# Mutating a minibinder against a helix-hairpin-helix protein

The target was the helix-hairpin-helix DNA-binding motif class 1 domain-containing protein from Anaerolineae.

Target sequence: MLNEEIAITFERIADLLEIKGENIFKVLAYRRASESIRQQAVDIDTLDSKALKEIPGIGQAIARKILELSSTGKLSFLENLGKEVPLTLIEIVELRDVGPKKAALFWKQADVTNLKELEAAARAGRLRQLSGMGEKSEARILASIESLKK

Starting binder sequence: SSSSESEEERRRRKRRRKRLIFKLLRLLEELERLGFEAIREEEEAESEEEAERARRRRRRYEAKALFLMSLLKVLRNIQALENESERSQ

This is the structural model for those sequences.
């Protein structure tokens, strides 16, 4: 498994934890681990627990997750997180100008869980009615979705 | 090539940036530790005064950590753009 693939997985965990409303330092621990992984010259999927824990920003809990992900291609922590937070919200977070705070707003206040539902809500004028949103920000979101279709 | 940068100069720049990235990662780890300590102190506070002091410390650590994360992201983006430029040469 490539280091970049592992790093992306942890960045997505951080995004989902932020959407869920988790402690900011817990969120940042995953973002920090992701960046540290991207900086490694060696393939970290070849490292054992002891070697992983020597990497800055990688402690016991994160090292265990790396080992599970690299050996099985799956991560039980992420599957369990998906039971609390729709994993399809990652599609929304990765839009330009959205991020985890807006994704959480759309999910919790408009019942939006994926790009298709987000597009429908934007076209129906439902997003502009949400806290901190207006016609201008709604139009930007719709433009971002349409740029993805190209 | 319109660049006058030597291979040695490029290697020195990459090493310096990598040292900075690791320094930022270590600072973020320390801020995380301090942040959790402040959270625990707020939870264990015996007065609202103690709780508010812990909350202010926590918020300062949050702001610093978020700022350092933004710097780290900028450095990674520069690193990615530099790698792309080298492949196109």
């Amino acid at each position: 498994m490539l280091n970049e693939e592992i790093a992306i997985t942890f960045e997505r965990i951080a995004d989902l934890l932020e959407i869920k409303g988790e402690n900011i330092f817990k969120v940042l621990a995953y973002r920090r681990a992701s960046e540290s992984i991207r900086q490694q010259a060696v393939d970290i999927d070849t490292l054992d627990s002891k070697a992983l824990k020597e990497i800055p920003g990688i402690g016991q809990a994160i090292a265990r997750k790396i080992l599970e992900l690299s050996s099985t291609g799956k991560l039980s922590f992420l599957e369990n997180l998906g039971k609390e937070v729709p994993l399809t919200l990652i599609e929304i977070v990765e839009l330009r100008d959205v991020g985890p705070k807006k994704a959480a707003l759309f999910w919790k206040q408009a019942d939006v869980t994926n790009l298709k539902e987000l597009e429908a809500a934007a076209r129906a004028g439902r997003l502009r009615q949400l806290s901190g949103m207006g016609e201008k920000s709604e139009a930007r979101i719709l433009a971002s979705i349409e740029s993805l279709k190209k | 090539s319109s660049s006058s940068e030597s291979e040695e100069e490029r290697r020195r720049r990459k090493r310096r940036r990598k040292r900075l990235i690791f320094k930022l990662l270590r600072l973020l780890e320390e801020l995380e530790r301090l942040g959790f300590e402040a959270i625990r102190e707020e939870e264990e506070a015996e007065s609202e005064e103690e709780a508010e002091r812990a909350r202010r410390r926590r918020r300062r650590y949050e702001a610093k950590a978020l700022f350092l994360m933004s710097l780290l992201k900028v450095l990674r983006n520069i690193q990615a753009l530099e790698n792309e430029s080298e492949r196109s040469q």

All structures and binding effects described here were computed, and only experiments could confirm them.

## E62→M and Q79→M

The first mutant combined E62→M and Q79→M, both in the binder's second helix, and was predicted to bind worse than the starting design. M62 kept the glutamate's contact with target I24 and added target F25. Binder Q79, however, had formed a hydrogen bond with target Q39, which methionine, lacking an amide, only grazed. That loss may have outweighed the extra packing, although the two mutations were not separated. The starting design remained the parent sequence.

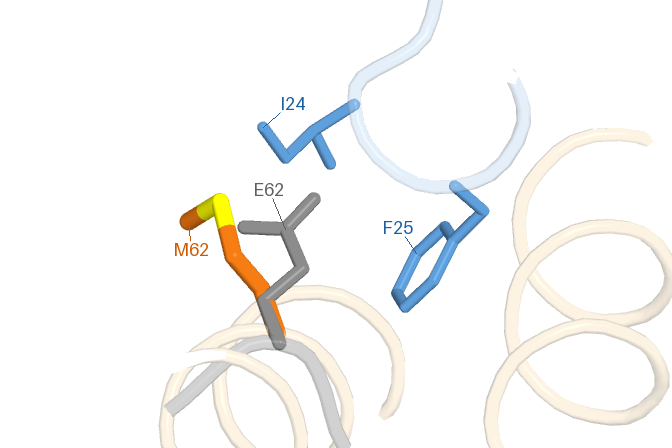
E62→M beside target I24 and F25, with the old side chain in gray, the new one in orange and target residues in blue. Each close-up shows one of several predicted models, with close polar atoms joined by dashes; only those that persist from model to model count as bonds in the text.

## E29→R and E62→K

With E29→R in the first helix and E62→K in the second, predicted binding was far weaker. Binder E29 had rested against target R32, and E62 against target I24, but the mutant could not be placed reliably on the target. Both mutations reversed a charge, and repulsion between the new arginine and target R32 was one plausible cause.

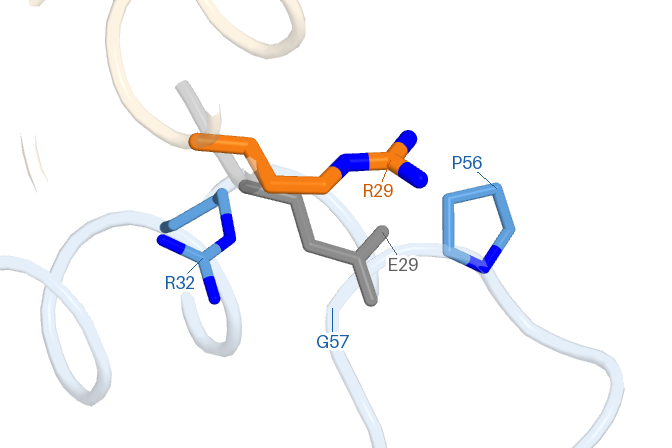
E29→R with target R32, P56 and G57.

## L72→I and Q79→M

Pairing L72→I with Q79→M in the second helix left predicted binding about the same. Isoleucine settled against target E35, which leucine had scarcely reached, while M79 again gave up the hydrogen bond to target Q39. A gain and a loss may have cancelled. Neither mutation was retained from this mutant.

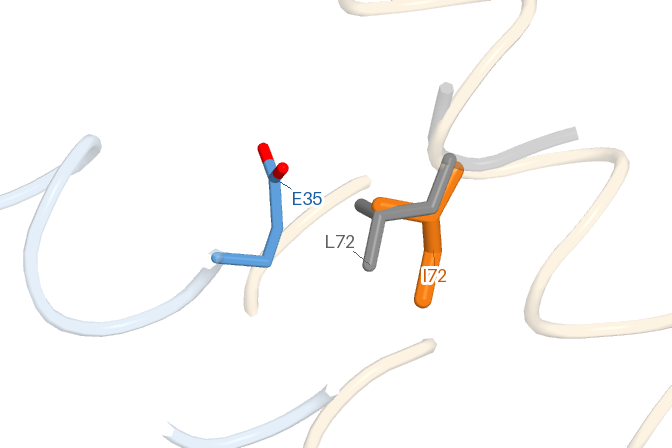
L72→I next to target E35.

## F22→I and R76→D

The mutant carrying F22→I and R76→D was predicted to bind worse. In the first helix, the ring of binder F22 had lain against target Q39 and P56, whereas the smaller isoleucine found no lasting contact. In the second, R76 had packed against target E35 and R38 and formed a salt bridge with E35. Aspartate replaced that attraction with a negative charge near another negative charge. Either change could have accounted for the decline.

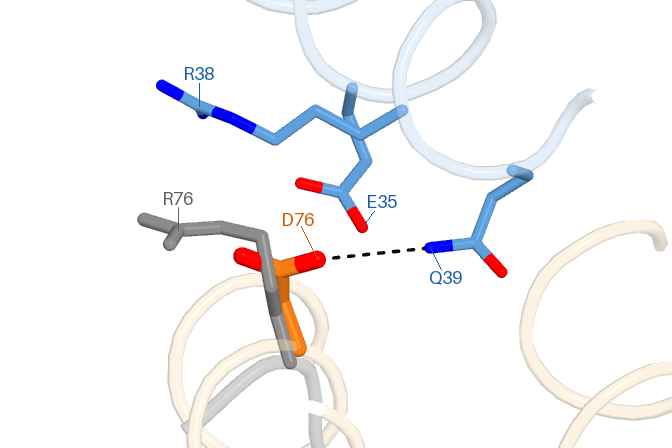
R76→D with target E35, R38 and Q39.

## L28→W and R76→Q

Predicted binding became much weaker when the binder received L28→W and R76→Q. No dependable model of the complex emerged, leaving only the old contacts as a guide. Binder L28, in the first helix, had just brushed target R32, and a bulky tryptophan may have been hard to accommodate there. Neutral glutamine also could not reproduce the salt bridge from R76 to target E35.

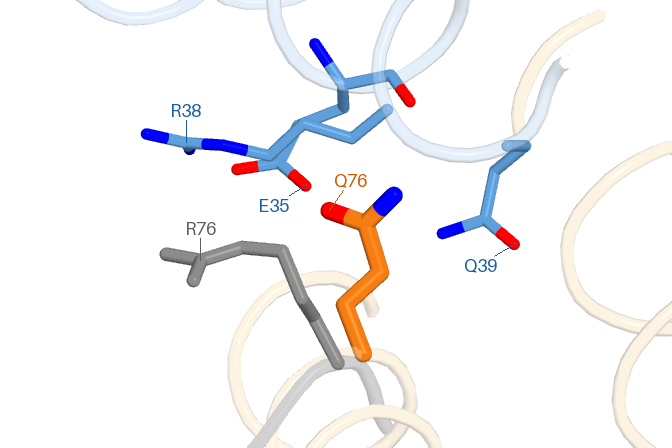
R76→Q, with the mutant laid onto the pose of the parent sequence, near target E35, R38 and Q39.

## F36→R and M69→Y

Together, F36→R and M69→Y gave a mutant that was predicted to bind better. In the second helix, binder M69 had packed against target R31. Tyrosine kept that contact, extended it to target L28 and formed a hydrogen bond with target E11, while binder L66 gained contact with target I24. In the first helix, R36 only skimmed target F25, K26 and A29, whereas phenylalanine had packed against the first two.

The contacts pointed to tyrosine as the likelier source of the gain, since its ring can cover nonpolar surface while its hydroxyl reaches a polar partner. Neither mutation was tested alone, however, and both entered the parent sequence.

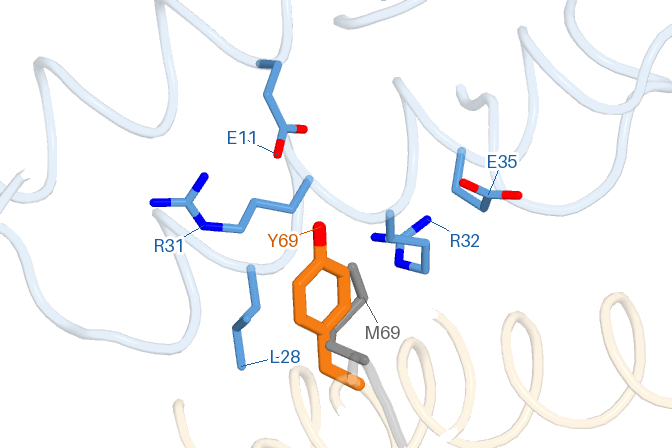
M69→Y among target E11, L28, R31, R32 and E35.

## K18→Y and E62→V

Against the new parent sequence, the mutant with K18→Y and E62→V was predicted to bind far worse. The mutated positions offered little explanation. Y18, in the first helix, preserved the lysine's packing and backbone hydrogen bond with target Q39, and V62 still met target I24 and F25. Elsewhere, binder E32 lost its packing against target L28 and R32. Valine branches close to the backbone and is less favorable in a helix than glutamate, so it may have disturbed the fit indirectly.

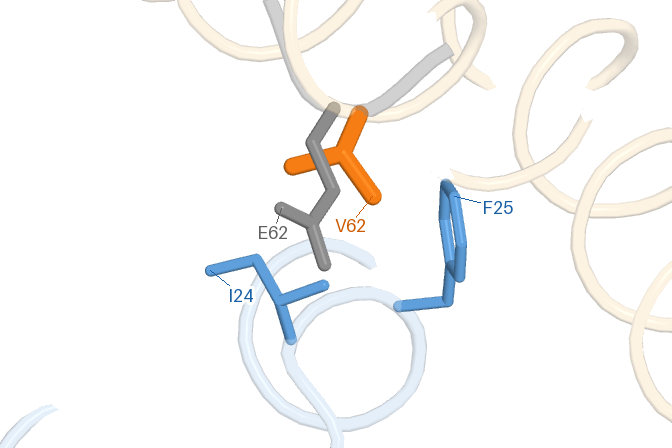
E62→V beside target I24 and F25.

## R58→A

The single mutation R58→A made no appreciable difference to predicted binding. Arginine and alanine alike made only glancing contact with target F25 from the second helix, although binder L66 lost its contact with target I24. The long charged side chain apparently contributed little in this setting, and the parent sequence was left as it was.

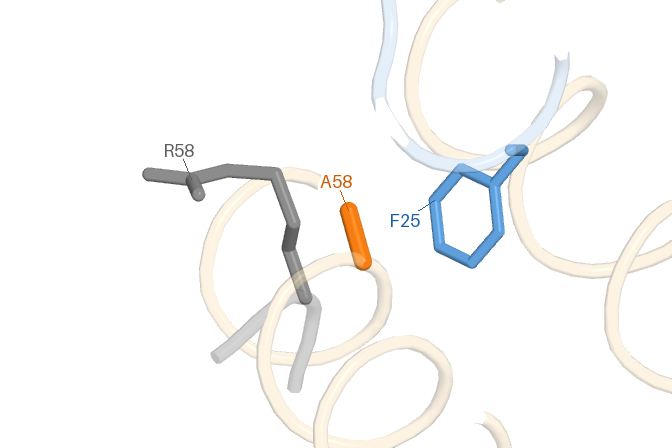
R58→A near target F25.

## L25→T and E32→V

Far weaker predicted binding followed from L25→T and E32→V, both in the first helix. Binder L25 had packed against target R32, E35 and S36. Binder E32 had contacted target F25, L28 and A29 and formed a salt bridge with target R32. The mutant had no reliable bound arrangement. Both replacements were shorter and branched near the backbone, and valine carried no charge, so lost packing and lost charge pairing may each have contributed.

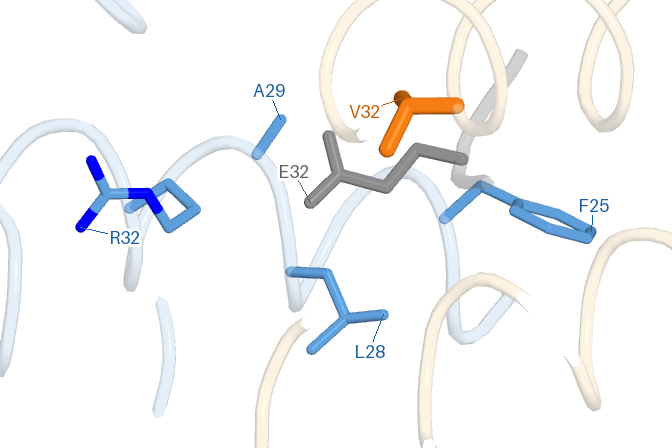
E32→V with target F25, L28, A29 and R32.

## L31→M and E62→I

The combination of L31→M and E62→I was predicted to bind much worse. Local contacts hardly changed: M31, like the first-helix leucine it replaced, only grazed target F25, and I62 still lay against target I24 and F25. Farther away, binder I21 gained contact with target E35, but binder E32 lost its packing against target L28 and R32, and binder Y61 lost target F25. The resemblance to the valine mutant suggested that β-branching at position 62 unsettled the interface, though each case included another mutation.

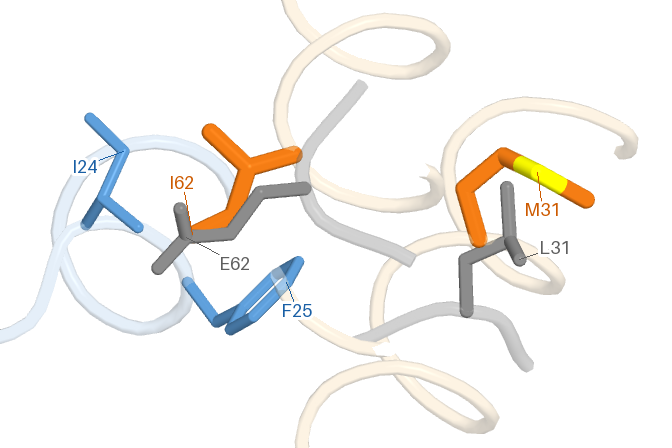
E62→I and L31→M with target I24 and F25.

## Q79→F

On its own, Q79→F made predicted binding far weaker. The glutamine's hydrogen bond to target Q39 disappeared, and phenylalanine made no persistent contact in exchange. Packing was also lost between binder K18 and target Q39, and between binder E32 and target R32. Here the effect belonged to one mutation, suggesting that this site suited a polar amide much better than a large aromatic ring.

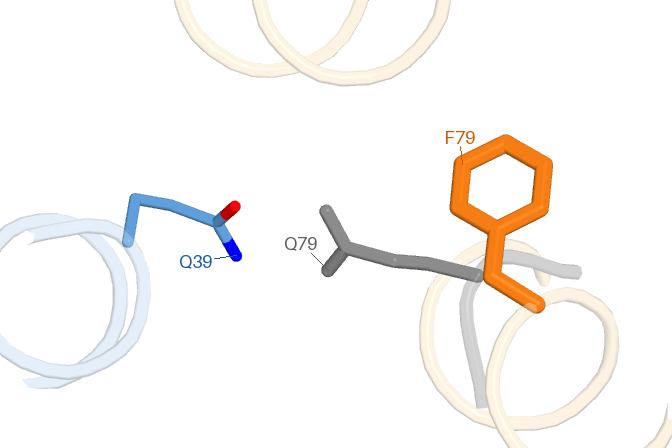
Q79→F near target Q39.

## L25→E and A65→D

The mutant bearing L25→E and A65→D was predicted to bind far worse, and its position on the target was uncertain. In the parent sequence, L25 had lain against target R32, E35 and S36, while A65, in the second helix, had lightly touched target F25 and L28. Placing aspartate beside those nonpolar residues may have been costly, because a carboxylate gives up water reluctantly without a polar partner. This pair alone could not apportion the loss.

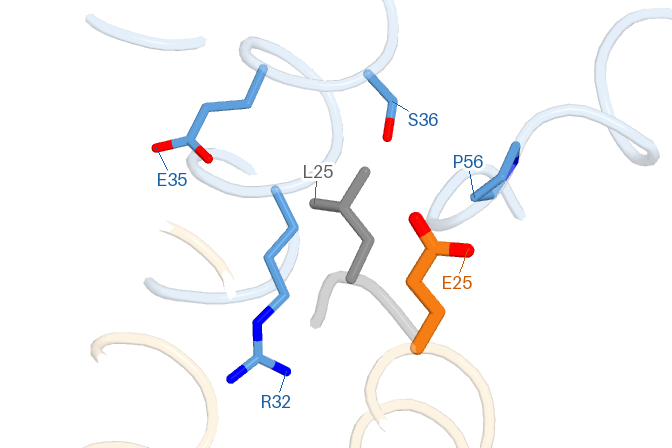
L25→E with target R32, E35, S36 and P56.

## F22→Y

Predicted binding was stronger with F22→Y alone. Tyrosine preserved the ring's packing against target Q39 and P56 and added a hydrogen bond to target Q40. Binder L25 and L72 both lost contact with target E35, but the new bond apparently more than compensated. Adding a hydroxyl had recruited a polar neighbor without sacrificing the aromatic contact, and Y22 joined the parent sequence.

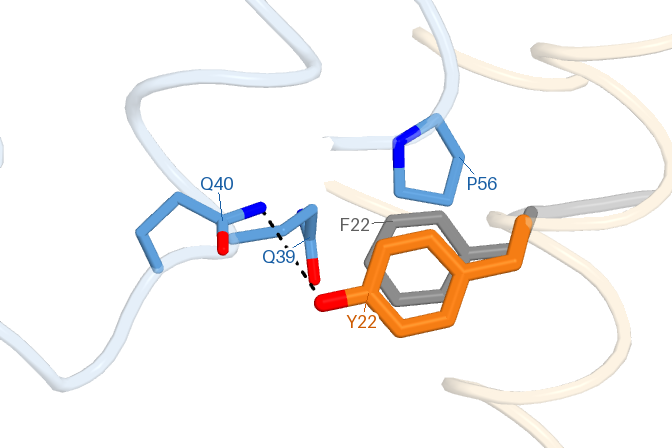
F22→Y beside target Q39, Q40 and P56.

## S6→T and S88→A

With S6→T and S88→A, the binder was predicted to bind about as well as the parent sequence. These positions lay near opposite ends of the chain, and neither engaged the target before or after mutation. Binder R26 picked up a contact with target P56 without evident benefit, and the mutations were not kept.

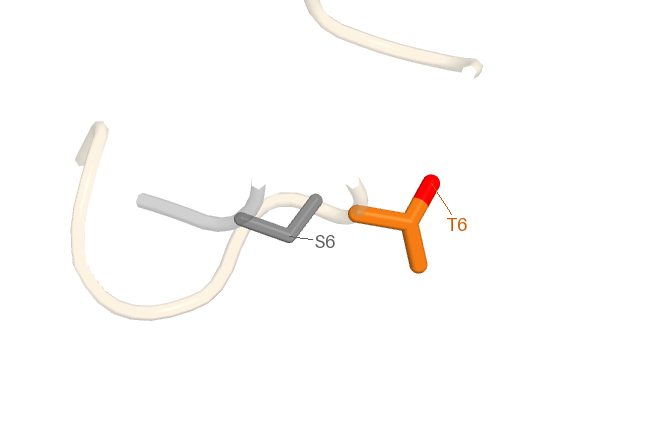
S6→T, with no target residue close enough to be drawn.

## L25→E and R26→D

The neighboring first-helix mutations L25→E and R26→D left predicted binding essentially unchanged. Leucine had packed against target R32 and S36, whereas glutamate formed a salt bridge with target R32 and touched P56. D26 lost the arginine's faint contact with that proline.

Binder A65 also gained contact with target F25, and binder Y69 packed against target R32 and hydrogen-bonded to target E35. In exchange, binder K18 and I21 let go of target Q39. These shifts seemed to balance, and the parent sequence stood. The tolerance of E25 cast suspicion on A65→D in the earlier pair, although the background had since changed.

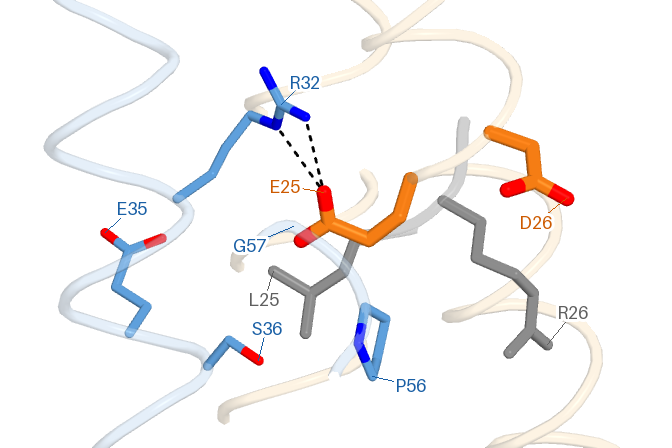
L25→E and R26→D with target R32, E35, S36, P56 and G57.

## E29→Q and L72→I

The mutant combining E29→Q and L72→I was predicted to bind better. Q29 kept the glutamate's contact with target R32 and also reached G57 in a target loop. I72 packed against target E35, where leucine had made no lasting contact, and binder R26 met target P56. A neutral amide may have suited the edge of the loop, and isoleucine's shape may have fitted the side chain of target E35 more closely. Their separate contributions were unresolved, and both passed into the parent sequence.

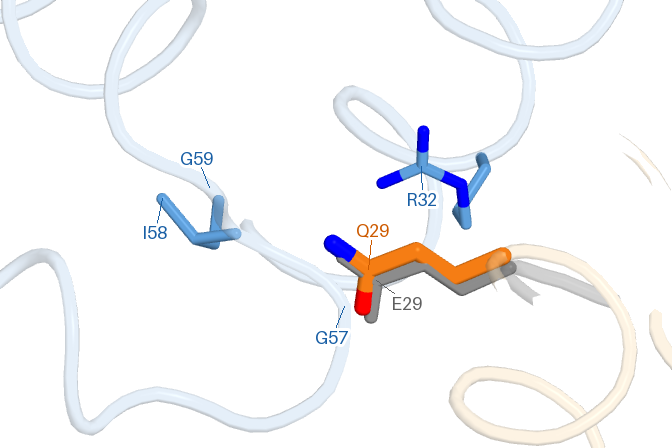
E29→Q with target R32, G57, I58 and G59.

## R36→N and E62→K

Predicted binding held about level with R36→N and E62→K, so neither was adopted. Asparagine exchanged the arginine's marginal contacts with target F25, K26 and A29 for a hydrogen bond to target N23. K62 packed against target I24 and F25 as glutamate had, presumably through its unbranched hydrocarbon stem. A positive charge was thus tolerated here, making E29→R the likelier problem in the earlier mutant that contained K62.

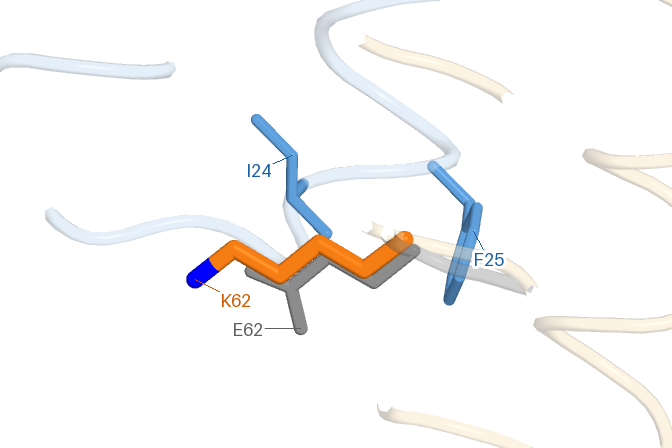
E62→K beside target I24 and F25.

## S3→L and R36→N

The pair S3→L and R36→N was predicted to bind much like the parent sequence and was not carried forward. Position 3, in the binder's N-terminal loop, had no stable contact as either residue. N36 again formed a hydrogen bond with target N23. Because its companion lay off the interface, this mutant suggested more directly that the bond brought little net advantage over arginine.

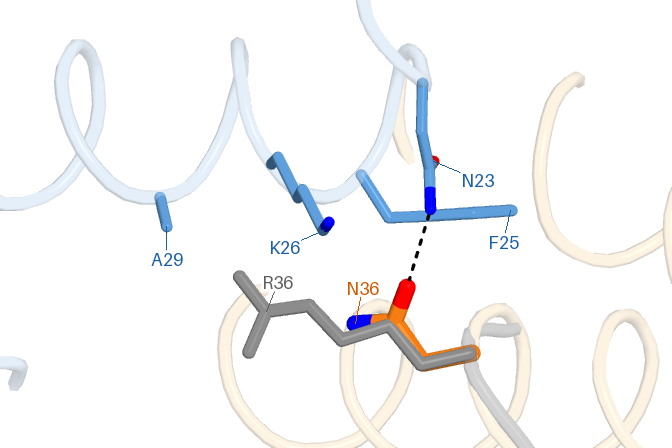
R36→N with target N23, F25, K26 and A29.

## L25→D and R76→E

With L25→D and R76→E, predicted binding was far weaker. D25 traded the leucine's packing for a salt bridge with target R32, contact with target P56 and a hydrogen bond to the backbone of target G57. E76 also paired with target R32 and hydrogen-bonded to target Q39, but it put a negative charge near target E35, the arginine's former salt-bridge partner.

Binder Y69 and K73 made new polar contacts with target E35, and binder A65 met target F25. Meanwhile, target Q39 lost its backbone hydrogen bond with binder K18 and its packing with binder I21 and Y22. These losses and the charge repulsion probably outweighed the new interactions, attractive as each looked in isolation.

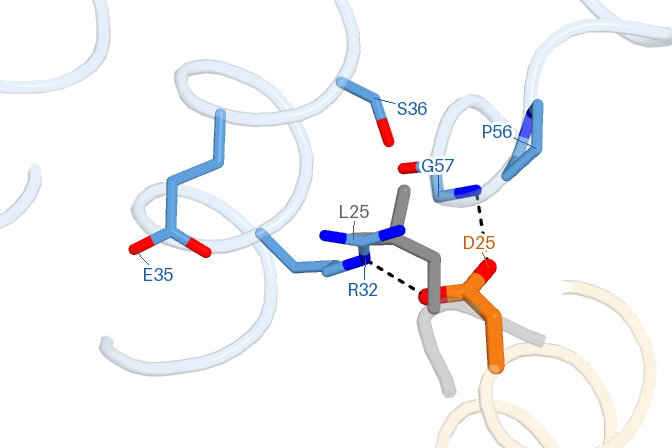
L25→D with target R32, E35, S36, P56 and G57.

## The design with F22→Y, E29→Q, F36→R, M69→Y and L72→I

The best design carried F22→Y, E29→Q, F36→R, M69→Y and L72→I. It was predicted to bind far better than the starting design, and its interface was modelled with confidence.

Final binder sequence: SSSSESEEERRRRKRRRKRLIYKLLRLLQELERLGREAIREEEEAESEEEAERARRRRRRYEAKALFLYSLIKVLRNIQALENESERSQ

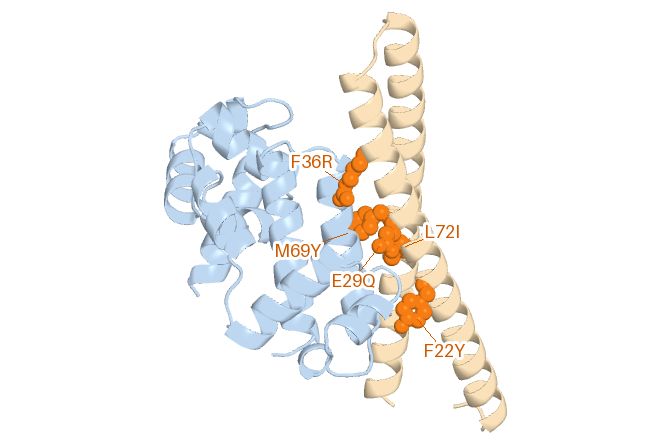
The whole final complex, with the target in pale blue, the binder in pale orange and side chains that differ from the start as orange spheres.

The predictions favored a binder that held target Q39 from both helices, using K18, I21 and an aromatic residue at 22 on the first and a hydrogen-bonding glutamine at 79 on the second. Single mutations gave the clearest support to tyrosine at 22, which also reached target Q40, and to glutamine over phenylalanine at 79.

Around target R32, the favored binder residues were leucine at 25, neutral glutamine at 29 and a salt-bridging glutamate at 32. Target E35 was best served by isoleucine at 72 and positively charged arginine at 76. Tyrosine at 69 covered target L28, R31 and E35, though its earlier hydrogen bond to target E11 was not among the final contacts. The nonpolar patch of target I24, F25 and L28 was met by binder I39, Y61 and L66, along with a long, unbranched glutamate or lysine at 62.

The predictions argued against phenylalanine at binder position 79. Less certainly, because the evidence came from paired mutations, they also disfavored removing the ring at 22, replacing E32 or R76, shortening the side chain at 25, or introducing arginine at 29, a β-branched residue at 62 or aspartate at 65. New contacts tended to improve predicted binding only when the existing hold on target Q39 and the salt bridges to target R32 and E35 survived.